# Tuning a minibinder against a SARP family regulator

Target, a SARP family transcriptional regulator from Actinomycetes: MVSAPPLLRLLGQFRLELGTETVELCRNGQRLLAFMGLRGRVSRTVLAGTLWPEVTEDRARGSLRTTLWKLPRDDPPLIGCCGDTLLVAPALRVDVHALTRTALGVVRGEDSPHQALPPLDLLTGEDLLPGWDEDWVLLEREHLRQLRLHALDALAEALVRQGRPALAMEAAWASVRAEPLRESAHRAVVSAHLAEDNVAEAVRHYEAFRRLLREELGVEPSPRFARMLPERP

Starting binder, 79 residues: SPYEALAEPAIGGDNPGLRAWLQARYDELTAEQDALFDQLERDKRRDGTLSAADLVMQQTAFDLDDEINQVYDALRMLQ

A model of the two together, with the target as the first chain:
Amino acid sequence: MVSAPPLLRLLGQFRLELGTETVELCRNGQRLLAFMGLRGRVSRTVLAGTLWPEVTEDRARGSLRTTLWKLPRDDPPLIGCCGDTLLVAPALRVDVHALTRTALGVVRGEDSPHQALPPLDLLTGEDLLPGWDEDWVLLEREHLRQLRLHALDALAEALVRQGRPALAMEAAWASVRAEPLRESAHRAVVSAHLAEDNVAEAVRHYEAFRRLLREELGVEPSPRFARMLPERP
Amino acid sequence: SPYEALAEPAIGGDNPGLRAWLQARYDELTAEQDALFDQLERDKRRDGTLSAADLVMQQTAFDLDDEINQVYDALRMLQ
């Protein structure tokens, strides 16, 4: 019988699933496993210093020692060693890795035109570990947010090329909702309108964005964006 | 926690005495915990198991975590 691989969910609330069970971990166990899941490998010194920056290295290493002792006793274990380096088990699935792989595939243009369901839900899903306020989490959360924004723009463009402008509009609006002053998101909306020959809606959207940008930042849209539209009297 | 109650009024201020006291408390608690784990490592059997007495010692080491975490949280509040 083949059991399901271990699953670490970091998009949304922290969750660790081993087989069919959700496993409860103390706060420091969650922090350790979340960091290891994101990095895959790290020295004990870097890990201890990152998770316990307010104390000396010796005391941080002690807290790391305790946290490792408290982890579930799996065979093979979820965290292994290679010299001074800690490694996450290869069998551990991490939802952030699936998001990253999918988003980079979209950005690089590796998506299939026959794919019936584009990855919009994954690209617009829950943030990394909401409510966690440590610097290393905040930095990774922003990194993933930027990756999602780039992927949504690229997805909208790909959907237009595939002749699916209604879905392109969904991806484009998701990008606009996430970052309302981002010009490339608004270009995606305009491109989707133009793919359906909705020239009036494209022009109205551009003019609304132009007003917003002027009001918020005192600047104009790029010449590239203006050139997407027909000349106006 | 009593540690958070001490730290809360000092947030944003110059508090080197309180910070030093919290650091010393953290050191004291973690040193006690380390000594317990050192003994547990020496007592561990070849098959990786612990005696009943050592399981009580392990639980004692784990119980220190609550206070250690409270001290750490207070230090973080003062950063």
């Amino acid at each position: 019988m083949v059991s399901a691989p271990p699953l670490l969910r970091l998009l949304g609330q922290f969750r660790l699933e081993l087989g069919t069970e959700t496993v409860e971990l103390c706060r420091n166990g969650q922090r350790l496993l979340a960091f290891m899941g994101l990095r895959g490998r790290v020295s004990r010194t870097v890990l201890a210093g990152t998770l316990w920056p307010e104390v000396t290295e010796d005391r941080a290493r002690g807290s790391l020692r305790t946290t490792l002792w408290k982890l579930p006793r799996d065979d093979p274990p979820l965290i292994g060693c290679c010299g001074d380096t800690l490694l996450v088990a290869p069998a551990l699935r991490v939802d952030v890795h699936a998001l990253t792989r999918t988003a980079l595939g979209v950005v690089r243009g590796e998506d299939s035109p026959h794919q019936a369901l584009p990855p919009l839900d994954l690209l617009t899903g829950e943030d990394l570990l909401p409510g966690w306020d440590e610097d290393w989490v905040l930095l990774e959360r922003e990194h993933l947010r930027q990756l999602r924004l780039h992927a949504l723009d690229a997805l909208a463009e790909a959907l237009v090329r595939q002749g699916r402008p209604a879905l392109a509009m969904e991806a484009a609006w998701a990008s606009v909702r996430a970052e309302p002053l981002r010009e490339s998101a608004h270009r995606a909306v305009v491109s989707a309108h133009l793919a359906e020959d909705n020239v009036a809606e494209a022009v109205r959207h551009y003019e609304a964005f132009r007003r917003l940008l002027r009001e918020e930042l005192g600047v104009e849209p790029s010449p590239r964006f203006a050139r997407m539209l027909p000349e106006r009297p | 926690s009593p540690y958070e109650a001490l730290a809360e009024p000092a947030i944003g201020g110059d508090n080197p005495g309180l910070r030093a006291w919290l650091q010393a408390r953290y050191d004291e608690l973690t040193a006690e915990q380390d000594a317990l784990f050192d003994q547990l490592e020496r007592d561990k059997r070849r098959d990786g198991t612990l005696s009943a007495a050592d399981l009580v010692m392990q639980q004692t080491a784990f119980d220190l975590d609550d206070e250690i975490n409270q001290v750490y949280d207070a230090l973080r509040m003062l950063q």

The binder's second and third helices face a site that mixes charged and aromatic side chains. Target helices contribute R27, N28, R59, R65, T66, W69 and K70, while loops supply W52, E54, V55, R73 and D133. Every structure and outcome here is computed, and none is measured.

Each edit changes a binder residue, and each mutant is compared with the parent sequence, meaning the best design so far.

## 1. R19→I and F62→I

In the binder, R19 on helix 2 forms a salt bridge with target E54, and F62 on helix 3 rests against target W69 and K70. The mutant is far inferior by the score.

I19 finds no lasting partner, and I62 only grazes K70. Binder Q23 also loses its hydrogen bond to the E54 backbone, and binder D34 its salt bridge with target R65. Losing either the charge or the aromatic ring could be responsible.

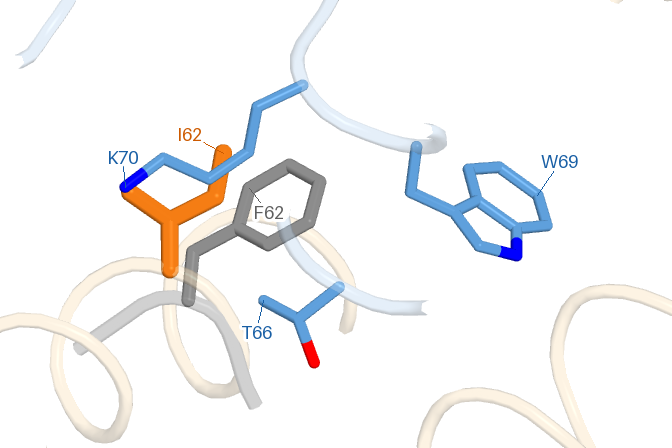
F62→I beside target T66, W69 and K70, with the old side chain gray, the new one orange and target residues blue. Only one of the repeated predictions is pictured each time, with dashes for its possible hydrogen bonds; a bond that most other predictions lack is treated as absent in the text.

## 2. D65→T

D65, on helix 3, pairs with target K70. Threonine here is predicted to weaken binding greatly.

The mutant has no reliable placement on the target. A short, neutral side chain cannot make the salt bridge, which suggests that this charge pair helps anchor the helix.

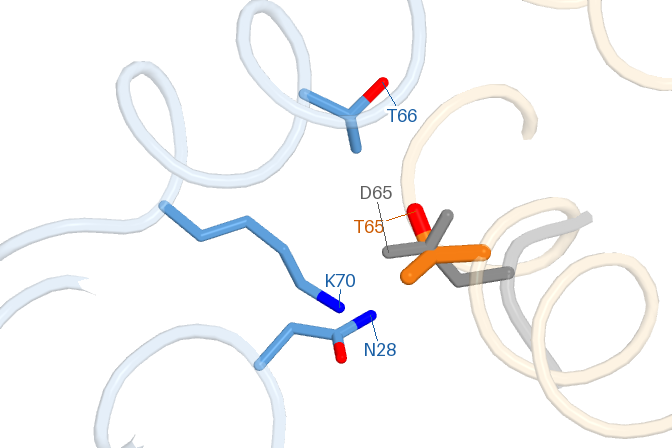
D65→T near target N28, T66 and K70, with the mutant overlaid on the parent's pose.

## 3. L75→Y

L75, late in helix 3, only brushes target E54 and V55. By the score, the tyrosine mutant is much inferior.

Its docking becomes uncertain. The larger ring may crowd the target loop, though leucine's faint contacts do not explain so large an effect.

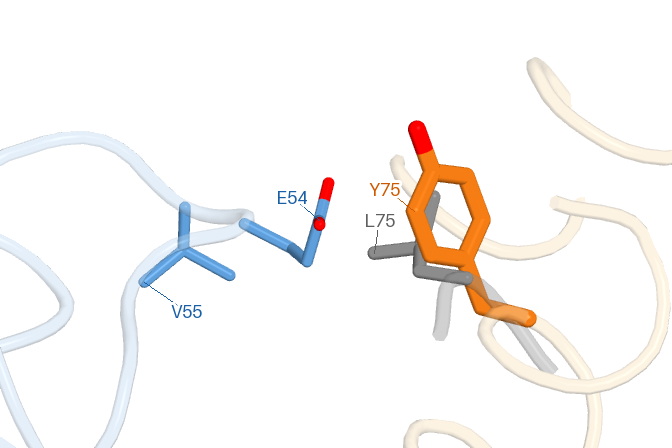
L75→Y beside target E54 and V55.

## 4. D27→Y

D27, on helix 2, lies against target R59 and forms a salt bridge with it. The edit is predicted to strengthen binding.

Y27 keeps the packing without the charge, and binder T30 now touches R59 and hydrogen-bonds to it. Elsewhere, binder R76 loses its salt bridge with target D133, and binder K44 approaches the similarly charged target R73. An aromatic ring can offer arginine a broad surface, which plausibly repays the lost charge pair. D27→Y is carried forward.

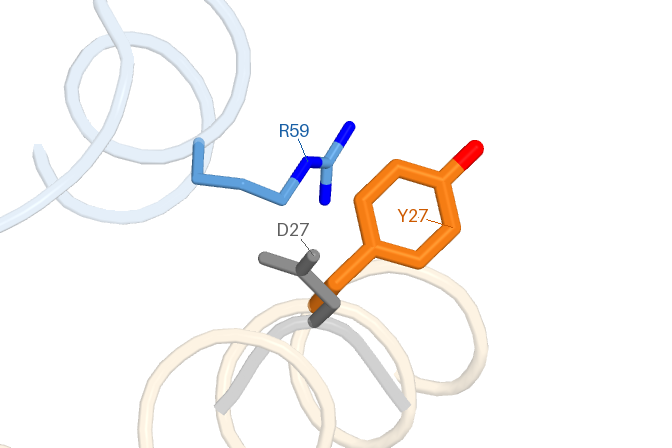
D27→Y beside target R59.

## 5. Y72→S

Y72, on helix 3, nestles against target W52, E54 and V55 and hydrogen-bonds to the E54 backbone. Predicted binding weakens sharply with serine.

No trustworthy pose emerges. Serine retains a hydroxyl but probably lacks the reach and surface to engage this loop.

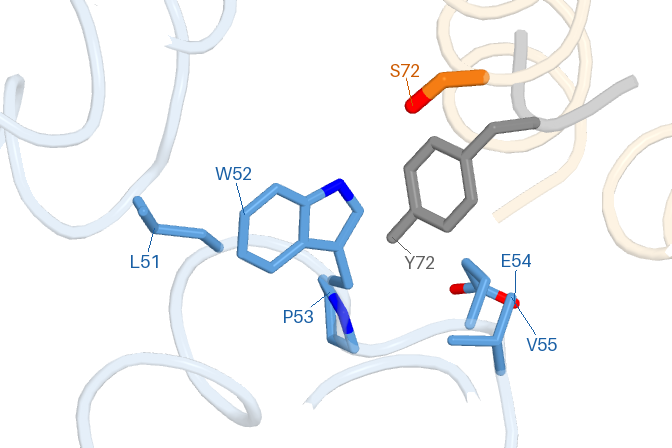
Y72→S beside target L51, W52, P53, E54 and V55.

## 6. K44→R

K44 sits in a binder loop, close to the positive charge of target R73. With arginine, the score is essentially unchanged.

R44 adds packing against target W69, and binder R76 regains target D133, but the like charges remain neighbours. Extra contacts need not bring a gain, and the parent keeps K44.

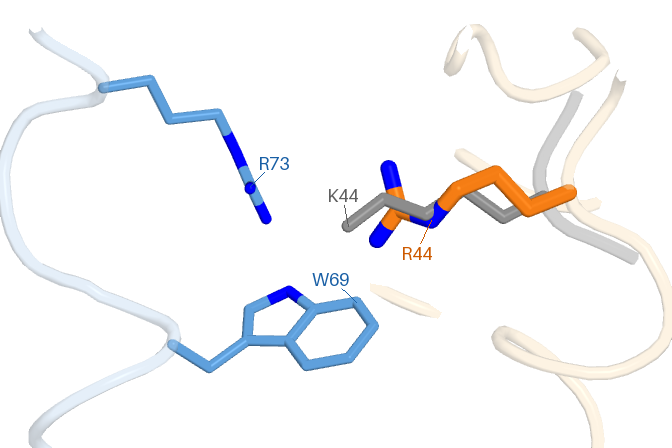
K44→R near target W69 and R73.

## 7. F37→Y

F37, on helix 2, packs against target R65, T66 and W69. Adding a hydroxyl makes the mutant far inferior by the score.

Y37 preserves that packing and shows a backbone hydrogen bond to R65, while binder T30 loses its hold on target R59. The hydroxyl may fit poorly and disturb the helix, but the local contacts do not account for the drop.

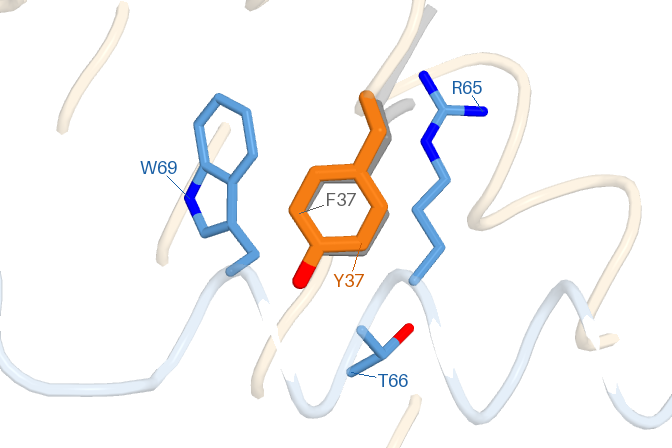
F37→Y among target R65, T66 and W69.

## 8. D65→K and Y72→S

Both edits fall on helix 3, where D65 pairs with target K70 and Y72 covers target W52, E54 and V55. Together they are predicted to weaken binding severely.

The model cannot place this mutant with confidence. Y72→S already had that effect alone, so this result says little about the lysine.

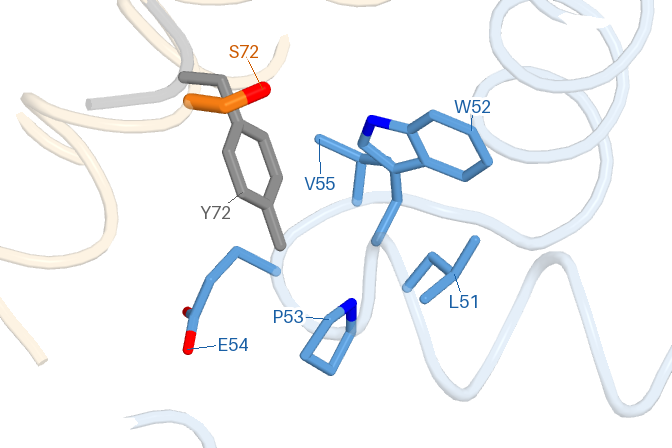
Y72→S near target L51, W52, P53, E54 and V55, with the mutant overlaid on the parent's pose.

## 9. F37→Y and N69→D

Binder F37 contacts target R65, T66 and W69, while N69 on helix 3 hydrogen-bonds to target N28. The score puts this mutant far below the parent sequence.

D69 keeps the hydrogen bond and touches target R27. Y37 packs against T66 and W69 but leaves R65, and binder F62 slips off W69. Binder L75 and R76 pick up target E54 and D133, respectively. Since F37→Y is costly alone, N69→D fails to rescue it, but its own effect is unknown.

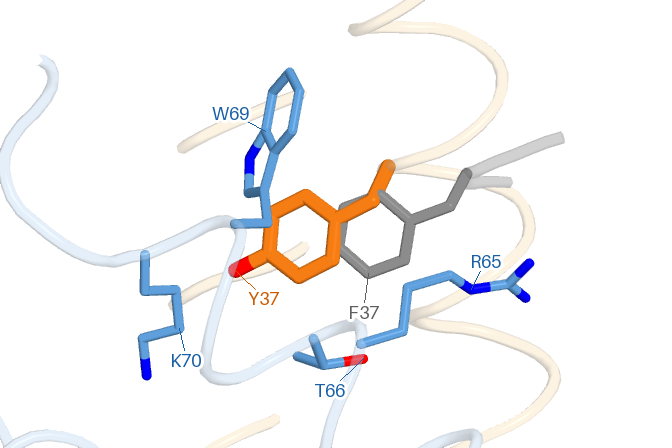
F37→Y beside target R65, T66, W69 and K70.

## 10. D65→K

Here lysine alone replaces the aspartate that pairs with target K70. Binding is predicted to be much weaker.

Again there is no dependable pose. Repulsion between the lysines may contribute, but neutral threonine also fared badly, so the missing negative charge is the simpler explanation.

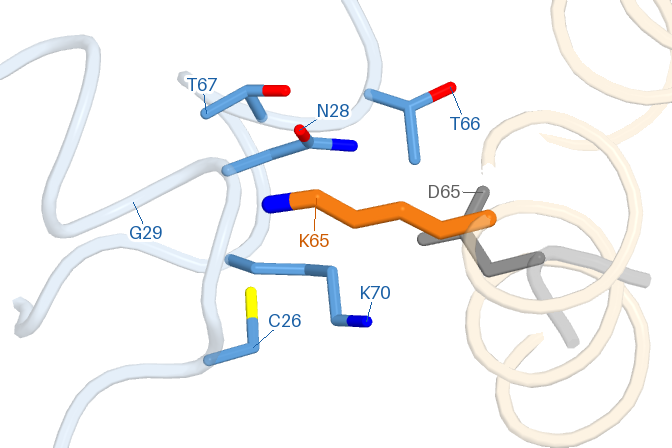
D65→K near target N28, T66 and K70, with the mutant overlaid on the parent's pose.

## 11. D34→N

D34, on helix 2, forms salt bridges with target R59 and R65. The asparagine mutant is inferior by the score.

N34 only skims target G62 and R65, and binder T30 loses contact with R59. Because asparagine is nearly the same shape as aspartate, charge is probably what matters between these arginines.

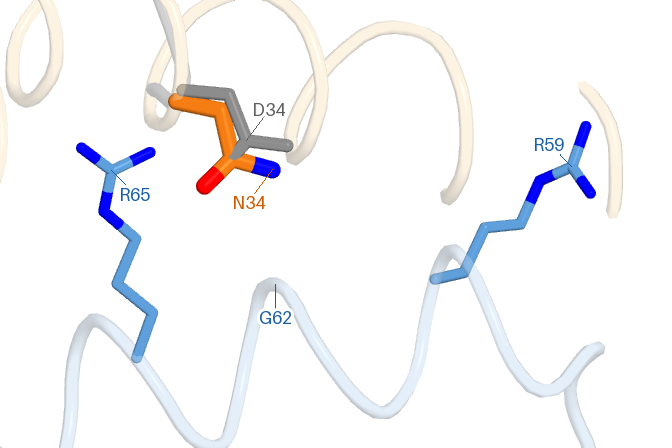
D34→N near target R59, G62 and R65.

## 12. E41→D and Y72→D

E41, on helix 2, leans on target W69, and binder Y72 holds the target loop at W52, E54 and V55. The pair of edits is predicted to weaken binding greatly.

The binder shifts. D41 contacts W69, including by a hydrogen bond, and pairs with target R65, while D72 pairs with target R27. Binder Q33 and D34 find new partners, but R19 and Q23 release target E54, and Y26 leaves target V55. Given the Y72→S result, losing the ring is a likely cause, although neither aspartate is tested alone.

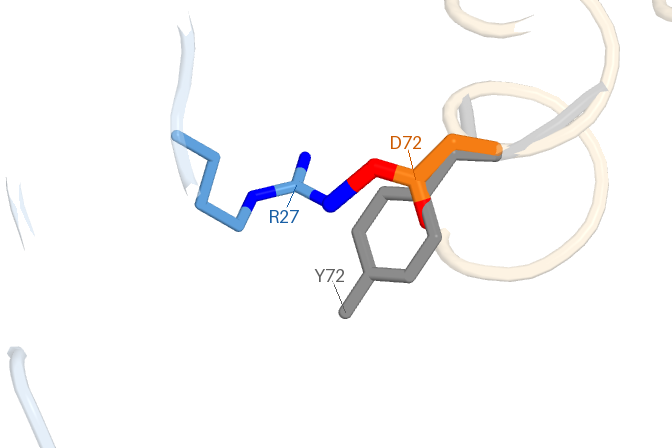
Y72→D beside target R27, with the parent binder overlaid on the new pose.

## 13. D73→E

D73, on helix 3, forms a salt bridge with target R27. Lengthening it to glutamate leaves predicted binding about the same.

E73 has no stable contact with the target, so this salt bridge appears dispensable. The parent retains D73.

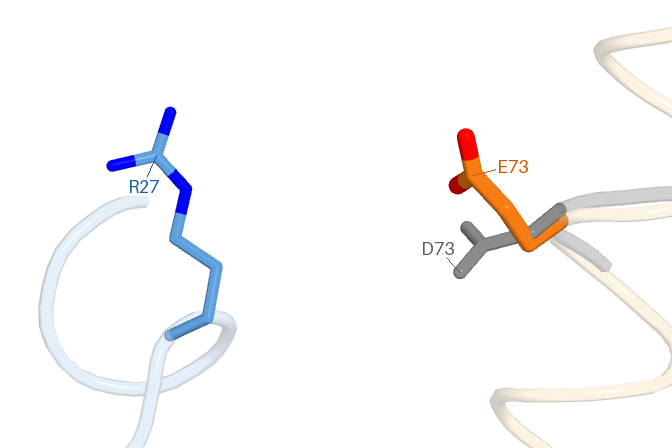
D73→E near target R27.

## 14. F37→S

Serine replaces the ring that lies against target R65, T66 and W69. This mutant is greatly inferior by the score.

It has no convincing docked position, probably because serine leaves that surface uncovered. With tyrosine also disfavored, the position seems to need phenylalanine's particular size and nonpolar character.

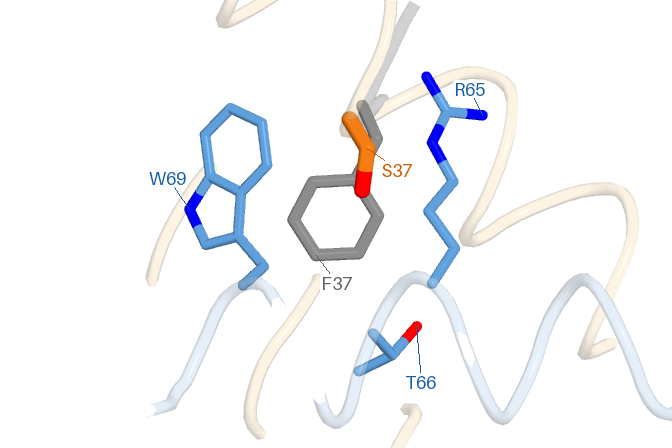
F37→S near target R65, T66 and W69, with the mutant overlaid on the parent's pose.

## 15. E41→N

Binder E41 packs against target W69. Asparagine is predicted to weaken binding.

N41 makes only glancing contact with target R65 and W69, and binder L40 also loses W69. Binder R76 recovers target D133 and binder K44 moves away from target R73, yet these changes do not compensate. Glutamate's length may help cover the tryptophan, and its charge may suit the basic surroundings.

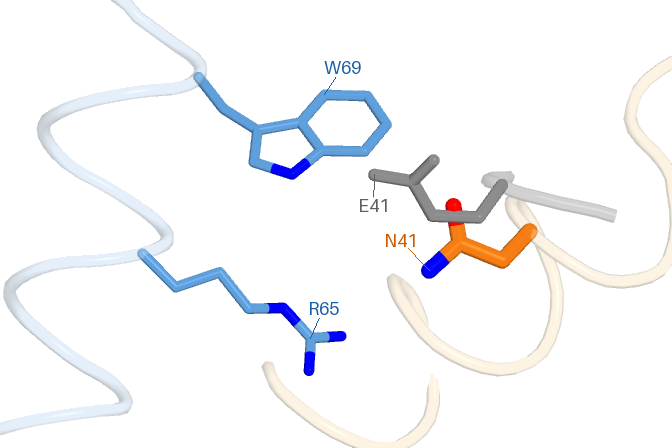
E41→N beside target R65 and W69.

## 16. T30→S and Q33→M

On helix 2, T30 touches and hydrogen-bonds to target R59, and Q33 does the same with target T66. The mutant is superior by the score.

S30 keeps both interactions with R59. M33 gives up the hydrogen bond but still packs against T66, which binder D65 now touches too. Methionine may suit threonine's methyl group, or serine may fit more easily beside R59. Neither edit is isolated, and both are carried forward.

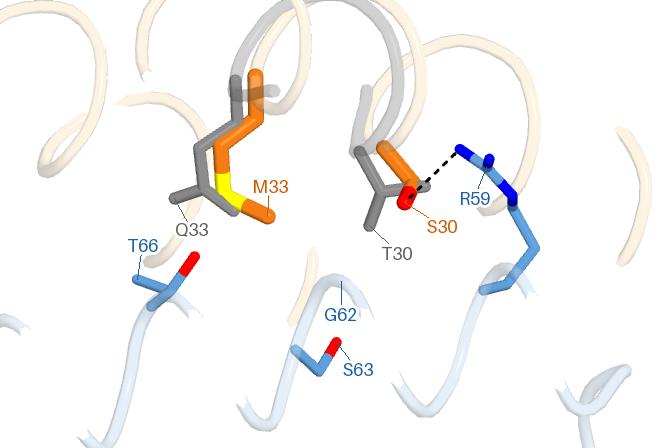
T30→S and Q33→M beside target R59, G62, S63 and T66.

## The resulting design

The best design carries D27→Y, T30→S and Q33→M: SPYEALAEPAIGGDNPGLRAWLQARYYELSAEMDALFDQLERDKRRDGTLSAADLVMQQTAFDLDDEINQVYDALRMLQ

It is far superior to the starting binder by the score, and its interface is predicted with confidence.

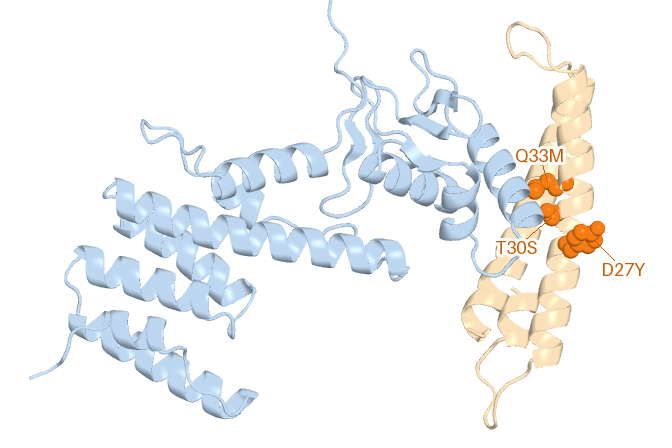
The final complex, with the target pale blue, the binder pale orange and the side chains that differ from the start as orange spheres.

## What this target wants

The predictions favor aromatic side chains at binder F37, against target T66 and W69, and at binder Y72, against the loop bearing W52, E54 and V55. They favor negative charge at binder D65, facing target K70, and at binder D34, near target R59 and R65. Glutamate is preferred to asparagine at binder position 41, beside W69.

Around target R59 and T66, the preferred combination is binder Y27 with S30 and M33. Binder R19 and F62 are worth keeping, though they were only changed together. Binder positions 44 and 73 tolerate conservative swaps.

The predictions argue against shrinking F37 or Y72, adding a hydroxyl to F37, removing the negative charge from D34 or D65, and placing tyrosine at binder position 75.